# Side-chain swaps in a minibinder against a bacterial PAS domain protein

The target is a PAS domain S-box-containing protein from Gammaproteobacteria, possibly a single domain of it: MPTLPMLDPKLLERIVQNSEDGIVIAEQEGDDNVLIYVNKGFEKLTGYSADEILYQDCRFLQGDDRDQQALDRIRAAIQAGQACREIVRNYRKDGSMFWNELSITPVYNEEDQLTYYIGVQKDVTELMHLRHTLAQAS

The starting design is a 75-residue minibinder: LAKRRRGKSREETRERLRQAEKKYPEFLGLLKRFNRLLNEYLDARERGDTEEAARLFRQIAETFELLKAAKKRVQ

This is the structural model for those sequences.
Amino acid sequence: MPTLPMLDPKLLERIVQNSEDGIVIAEQEGDDNVLIYVNKGFEKLTGYSADEILYQDCRFLQGDDRDQQALDRIRAAIQAGQACREIVRNYRKDGSMFWNELSITPVYNEEDQLTYYIGVQKDVTELMHLRHTLAQAS
Amino acid sequence: LAKRRRGKSREETRERLRQAEKKYPEFLGLLKRFNRLLNEYLDARERGDTEEAARLFRQIAETFELLKAAKKRVQ
Repeated sequence: MPTLPMLDPKLLERIVQNSEDGIVIAEQEGDDNVLIYVNKGFEKLTGYSADEILYQDCRFLQGDDRDQQALDRIRAAIQAGQACREIVRNYRKDGSMFWNELSITPVYNEEDQLTYYIGVQKDVTELMHLRHTLAQAS
Repeated sequence: LAKRRRGKSREETRERLRQAEKKYPEFLGLLKRFNRLLNEYLDARERGDTEEAARLFRQIAETFELLKAAKKRVQ
């Protein structure tokens, strides 16, 4: 199988093209997963510029809201080397909350023997609000 | 017993960035450049500007090699 090199532009193009979603790549560094790539969709979604968040642990979007069952499931999936998709509360730079449908896919790069994580973020706040309204109507 | 894990505050995140900028100025500068160039490349591809995309790809390739070398020096 071809090795997936970190930051290969042709690979990244296949992953991120035509996306309104926030897309990031994180590298495992000890207990942290630090951002090594963020697309423009992520900057727009979160209000953070790439310059201020590159090489930061990606959990900063949680703010102080760390008691979510979805975060425990994400942690367990990462520890098991498995992909996951969860809906979590995240917070923009201005402090506003949004519901983030977060998909995480682990990618092992044999060349440097590191695990990378591809994160796709979709703002589902309006969908969550609509689903709540429709469930109450039943 | 499961132990509650705390995320990082915005203040802790900014302090970590300041420390990284002091320790790894070359690496972090190249990482920021790589991120910018890649996003510009993807934009050029989306609008069909193949000449600009080719120019950006060469800069991305050069920056990537420098980034790999700088990363080895911080490990």

The binder's second helix lies across a largely hydrophobic target surface that includes L7, I36, Y37, L54 and Y55. Its third helix meets the target's N-terminal stretch and reaches toward target E27, while its first helix sits near target E52, Q56 and F60. All structures and outcomes here come from computation, and none has been measured in an experiment.

Each mutant is made from, and compared with, the current lead, which at first is the starting design.

## N35S

The N35S swap in helix 2 is computed to be highly unfavorable. Binder N35 rests against target Y37 and L54 and hydrogen-bonds to the backbone of target V38. With serine, the binder cannot be placed reliably, so there are no new contacts to inspect. Serine is probably too short to supply the same hydrogen bond and packing.

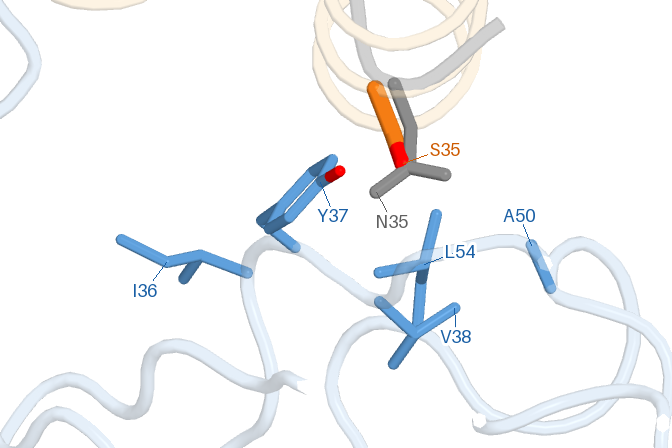
N35S, with the old side chain in gray, the new one in orange, and target I36, Y37, V38 and L54 in blue. In every panel, a dashed line is a polar contact in that particular model; the text goes by what most predictions agree on, which may be fewer bonds.

## L67P

With L67P in helix 3, the modelled interaction gets much weaker. The leucine only grazes target L7, and proline finds no lasting partner. The binder shifts, and its R45 loses a salt bridge to target E13. Because proline lacks the backbone NH that a helix uses for hydrogen bonding, a distorted helix is a likelier cause than the small lost contact.

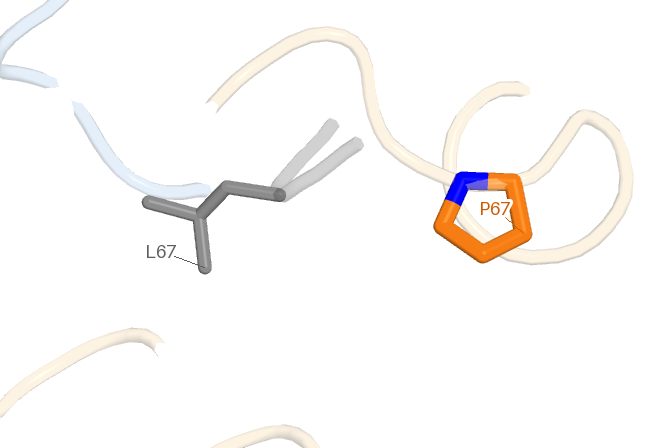
L67P, with the old binder laid onto the new pose.

## L17Y

L17Y, in helix 1, is predicted to be harmless but no help. Leucine lies against target E52 and Q56, whereas tyrosine keeps Q56 and hydrogen-bonds to the backbone of target D51. Elsewhere, contacts with target M6 and I15 appear as some with target P9 disappear, so gains and losses may cancel.

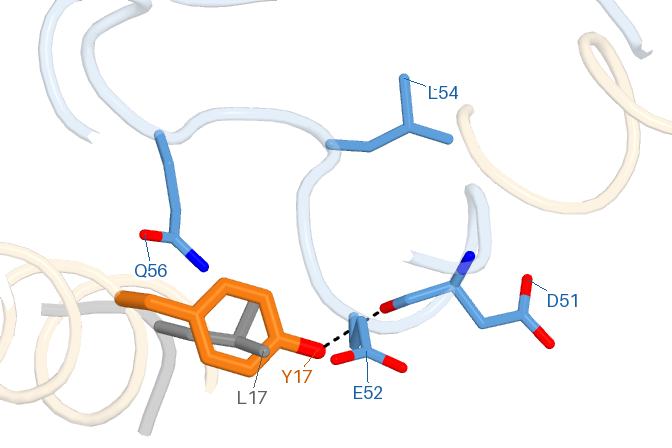
L17Y beside target D51, E52, L54 and Q56.

## L17V

Putting valine at the same position, L17V, leaves the modelled interaction about the same. The shorter side chain still reaches target Q56 but lets go of E52. Position 17 seems tolerant of both larger and smaller residues, and leucine stays.

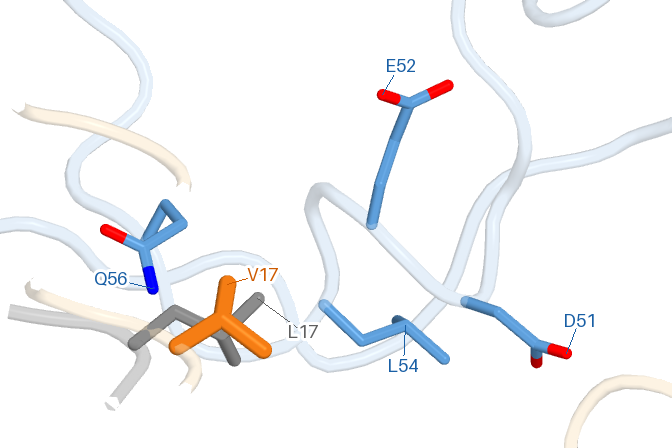
L17V near target D51, E52, L54 and Q56.

## L31V

The helix 2 swap L31V is expected to reduce affinity. Leucine nestles among target I36, L54 and Y55, but valine retains only L54. The binder also moves, breaking the salt bridge from its R16 to target D32. Valine, one carbon smaller, apparently cannot span this hydrophobic patch.

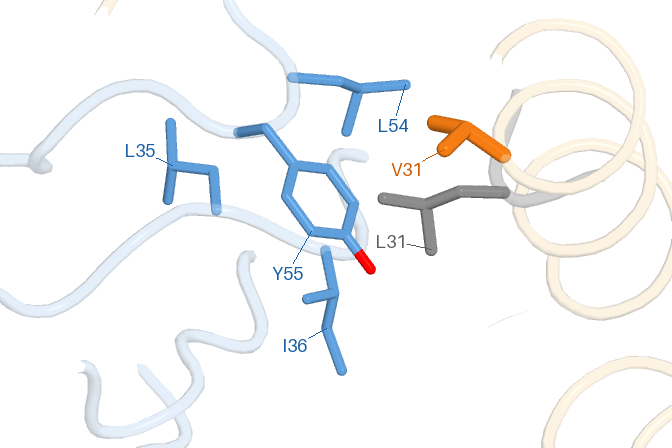
L31V among target L35, I36, L54 and Y55.

## N35V

N35V is predicted to be harmful. Valine preserves the asparagine's contacts with target Y37 and L54, but its side chain cannot hydrogen-bond to the backbone of target V38. The penalty is milder than with serine, which suggests that position 35 contributes through both packing and a well-placed polar group.

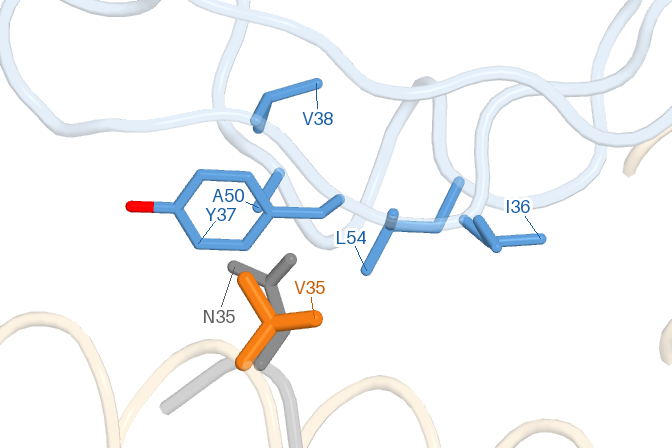
N35V next to target I36, Y37, V38 and L54.

## L28F

With L28F in helix 2, the modelled interaction gets stronger. Leucine only brushes target L54 and Y55, while phenylalanine settles against Y55, plausibly because its ring offers the tyrosine a broader surface.

The pose shifts as well. Binder F34 gains target I36, binder L38 gains target L7, and binder R14 pairs with target E52, although binder R16 loses target D32. The benefit may therefore extend beyond the ring itself. This mutant becomes the current lead.

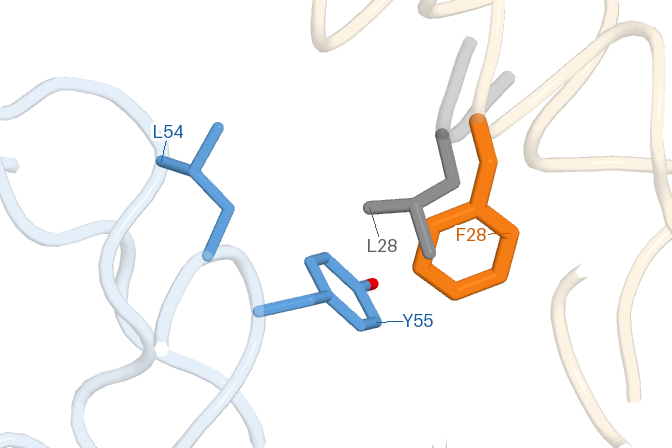
L28F alongside target L54 and Y55.

## R14V

R14V, in helix 1, is computed to be neutral. Arginine forms a salt bridge with target E52 but also sits near the positive charge of target K93, and valine holds no persistent contact. Removing an attraction together with a repulsion may leave little net change.

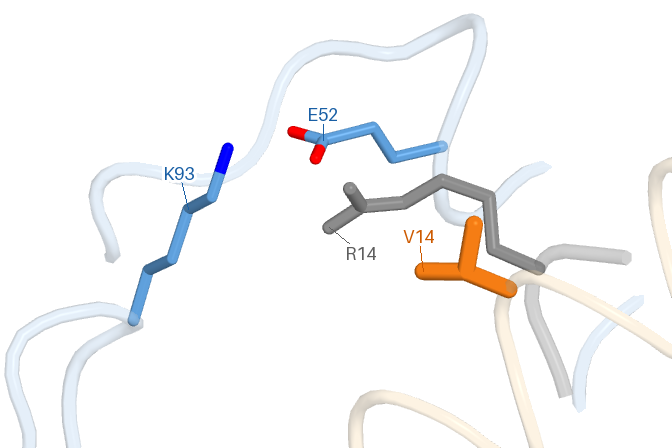
R14V with target E52 and K93.

## L31F

The L31F swap is expected to reduce affinity sharply. Phenylalanine keeps the leucine's partners, target I36, L54 and Y55, and adds target L7. However, the binder moves, and its F34, L38 and L42 lose their respective contacts with target I36, L7 and Y37. The ring probably crowds helix 2 out of position. Taken with L31V, this points to a space suited to leucine.

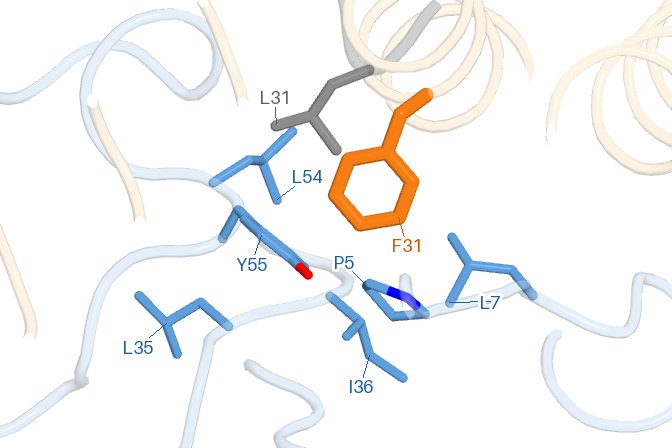
L31F surrounded by target L7, I36, L54 and Y55.

## R4Q

R4Q, in the binder's N-terminal loop, makes no appreciable difference to the predicted binding. Arginine has no consistent partner, and glutamine merely skims target R66. Neither appears engaged enough to matter.

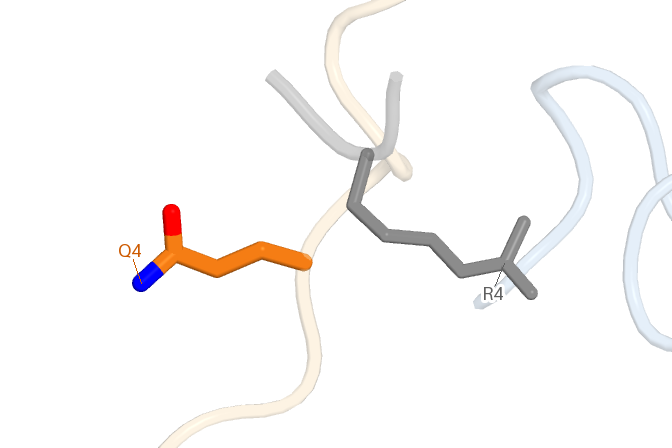
R4Q, with the old binder superimposed on the new pose.

## L17Y, K32N and K68Y

Together, L17Y, K32N and K68Y, one in each helix, are computed to be very unfavorable. In the current lead, binder K32 lies against target D51, binder L17 lightly touches the target around E52 and Q56, and binder K68 sits at the edge of target E111 and D112. The mutant yields no trustworthy pose.

L17Y alone is harmless in the starting design, so suspicion falls on removing lysines near acidic target residues. Still, no single swap can be blamed.

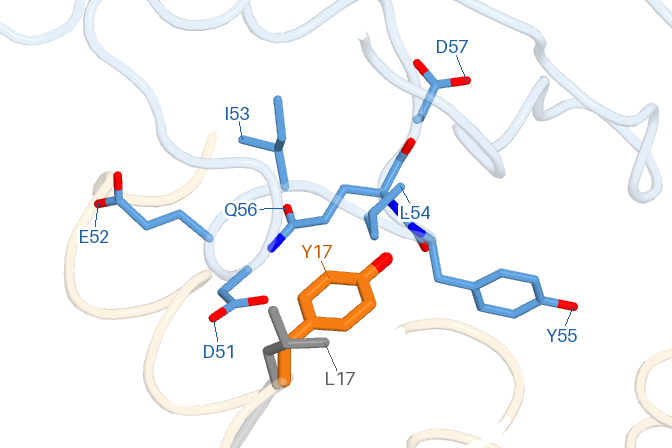
L17Y near target D51, E52, L54 and Q56, with the mutant laid onto the earlier design's pose.

## F57V

After the F57V swap in helix 3, the modelled interaction gets far weaker. Phenylalanine covers target L4 and L7, whereas valine scarcely reaches L7. Helix 2 contacts also rearrange, with binder L42 trading target Y37 for I15 and V16. A large hydrophobic side chain here seems to hold the target's N-terminal stretch against the binder.

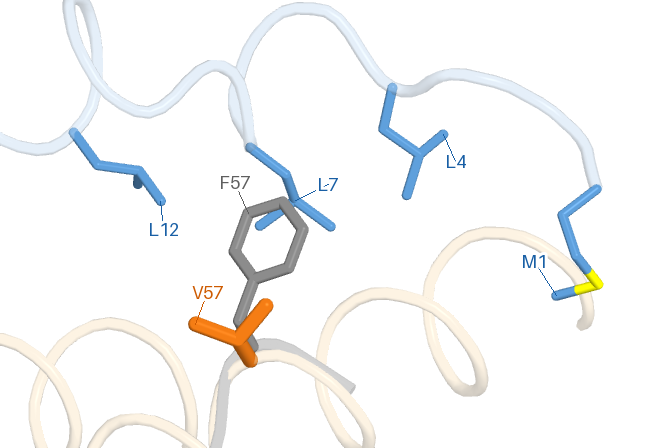
F57V facing target M1, L4, L7 and L12.

## I60F

I60F, one turn further along helix 3, is computed to be unfavorable. Isoleucine makes only glancing contact with target L4 and L7, and phenylalanine presses more fully on L7. Yet binder F34, L38 and L42 lose the same contacts as in L31F. The added bulk likely costs the neighbors more than it gains locally.

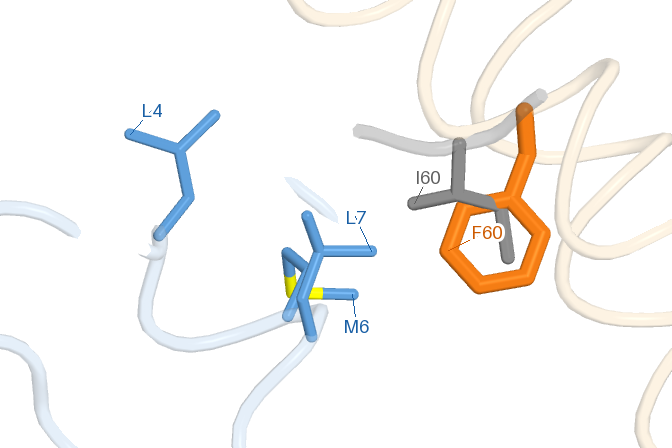
I60F close to target L4, M6 and L7.

## R14K

R14K is expected to leave affinity essentially unchanged. Lysine keeps the positive charge but makes no stable contact, so the salt bridge to target E52 and the close approach to target K93 both vanish. As with valine, that salt bridge looks dispensable.

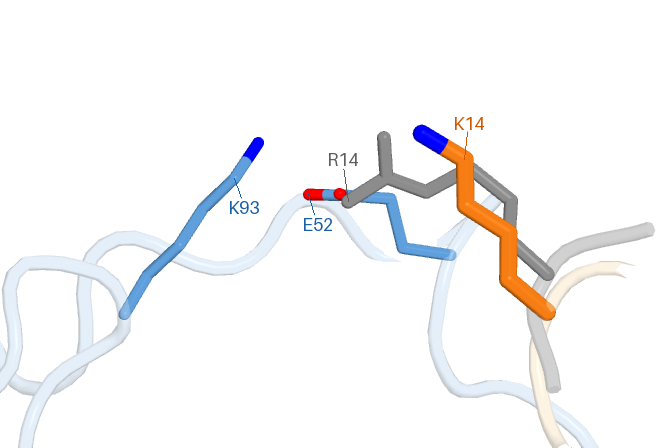
R14K with target E52 and K93.

## L67Y

The L67Y swap is predicted to be helpful. In the current lead, this leucine has no regular partner on the target. Tyrosine reaches target E27, lying against it and forming a hydrogen bond. Unlike proline, it can sit comfortably in a helix, and its length and hydroxyl probably suit this acidic edge of the site. The current lead now carries L28F and L67Y.

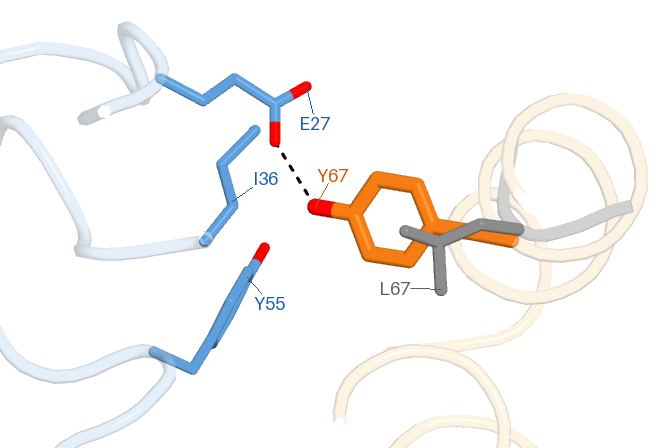
L67Y with target E27, I36 and Y55.

## R6I, F28Y and F34Y

Combining R6I, F28Y and F34Y is expected to reduce affinity greatly. In the loop, isoleucine gives up the arginine's contacts with target D64 and Y91. In helix 2, position 28 loosens its hold on target Y55, and position 34 does the same on target L7 and I36. A new salt bridge from binder K68 to target D112 does not compensate.

Hydroxyl groups may be poorly accommodated on this hydrophobic surface, though the effects of the three swaps cannot be separated.

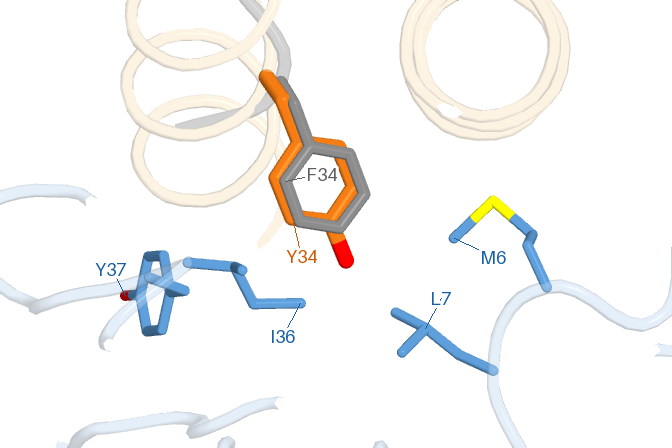
F34Y beside target M6, L7, I36 and Y37.

## R5I, R10N and A61L

The mutant with R5I, R10N and A61L is expected to enhance affinity. In the loop, position 5 exchanges a faint contact with target D64 for hydrophobic packing against target Y55. In helix 1, position 10 moves its hydrogen bond from the backbone of target K93 to that of target F60, and also leans on F60. In helix 3, leucine at 61 meets target L4, which alanine hardly reaches.

Binder L1 and A2 also gain backbone hydrogen bonds to target E29. Any of these changes could contribute, and all three swaps pass into the current lead together.

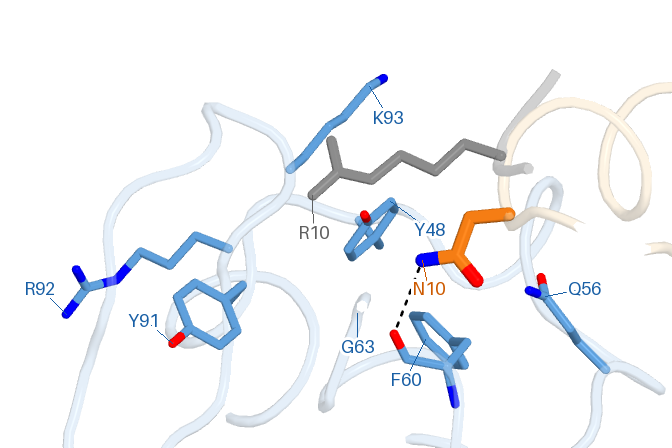
R10N amid target Q56, F60, G63, Y91 and K93.

## The final design

The best design of the series carries R5I, R10N, L28F, A61L and L67Y: LAKRIRGKSNEETRERLRQAEKKYPEFFGLLKRFNRLLNEYLDARERGDTEEAARLFRQILETFELYKAAKKRVQ

Its interface is predicted with confidence, and its modelled interaction is far stronger than that of the starting design.

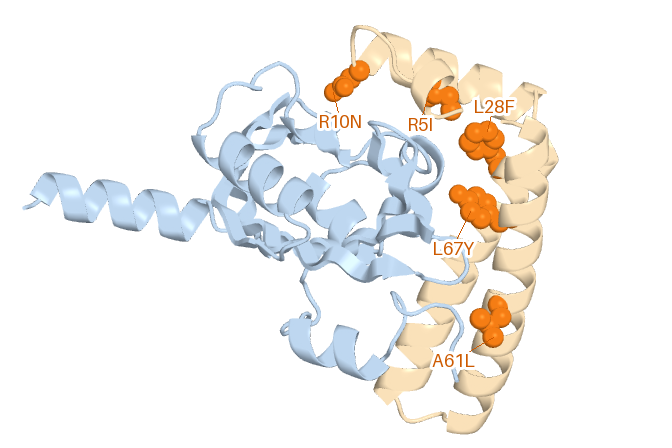
The whole final complex, with the target in pale blue, the binder in pale orange, and side chains that differ from the start as orange spheres.

## What this target wants from a binder

The predictions favor a closely fitted helix 2. Binder position 31 does best with leucine against target I36, L54 and Y55, and position 35 with asparagine, which combines packing with a hydrogen bond to the backbone of target V38. Phenylalanine is favored at binder 28, beside target Y55. Binder F34, L38 and L42 complete the hydrophobic face over target L7, I36 and Y37.

On helix 3, the models prefer a large hydrophobic residue at 57, near target L7, and tyrosine at 67, toward target E27. In the final model, binder K68 and K71 pair with the acidic rim formed by target E27, E29 and D112. Binder I5, N10 and L61 are favored as a group, while binder positions 4, 14 and 17 tolerate the single swaps tried.

The predictions argue against shrinking binder residues 31, 35 or 57, placing phenylalanine at 31 or 60, and putting proline at 67. They also disfavor the combinations that remove binder K32 and K68 or add hydroxyls to binder F28 and F34, although the individual causes there remain uncertain.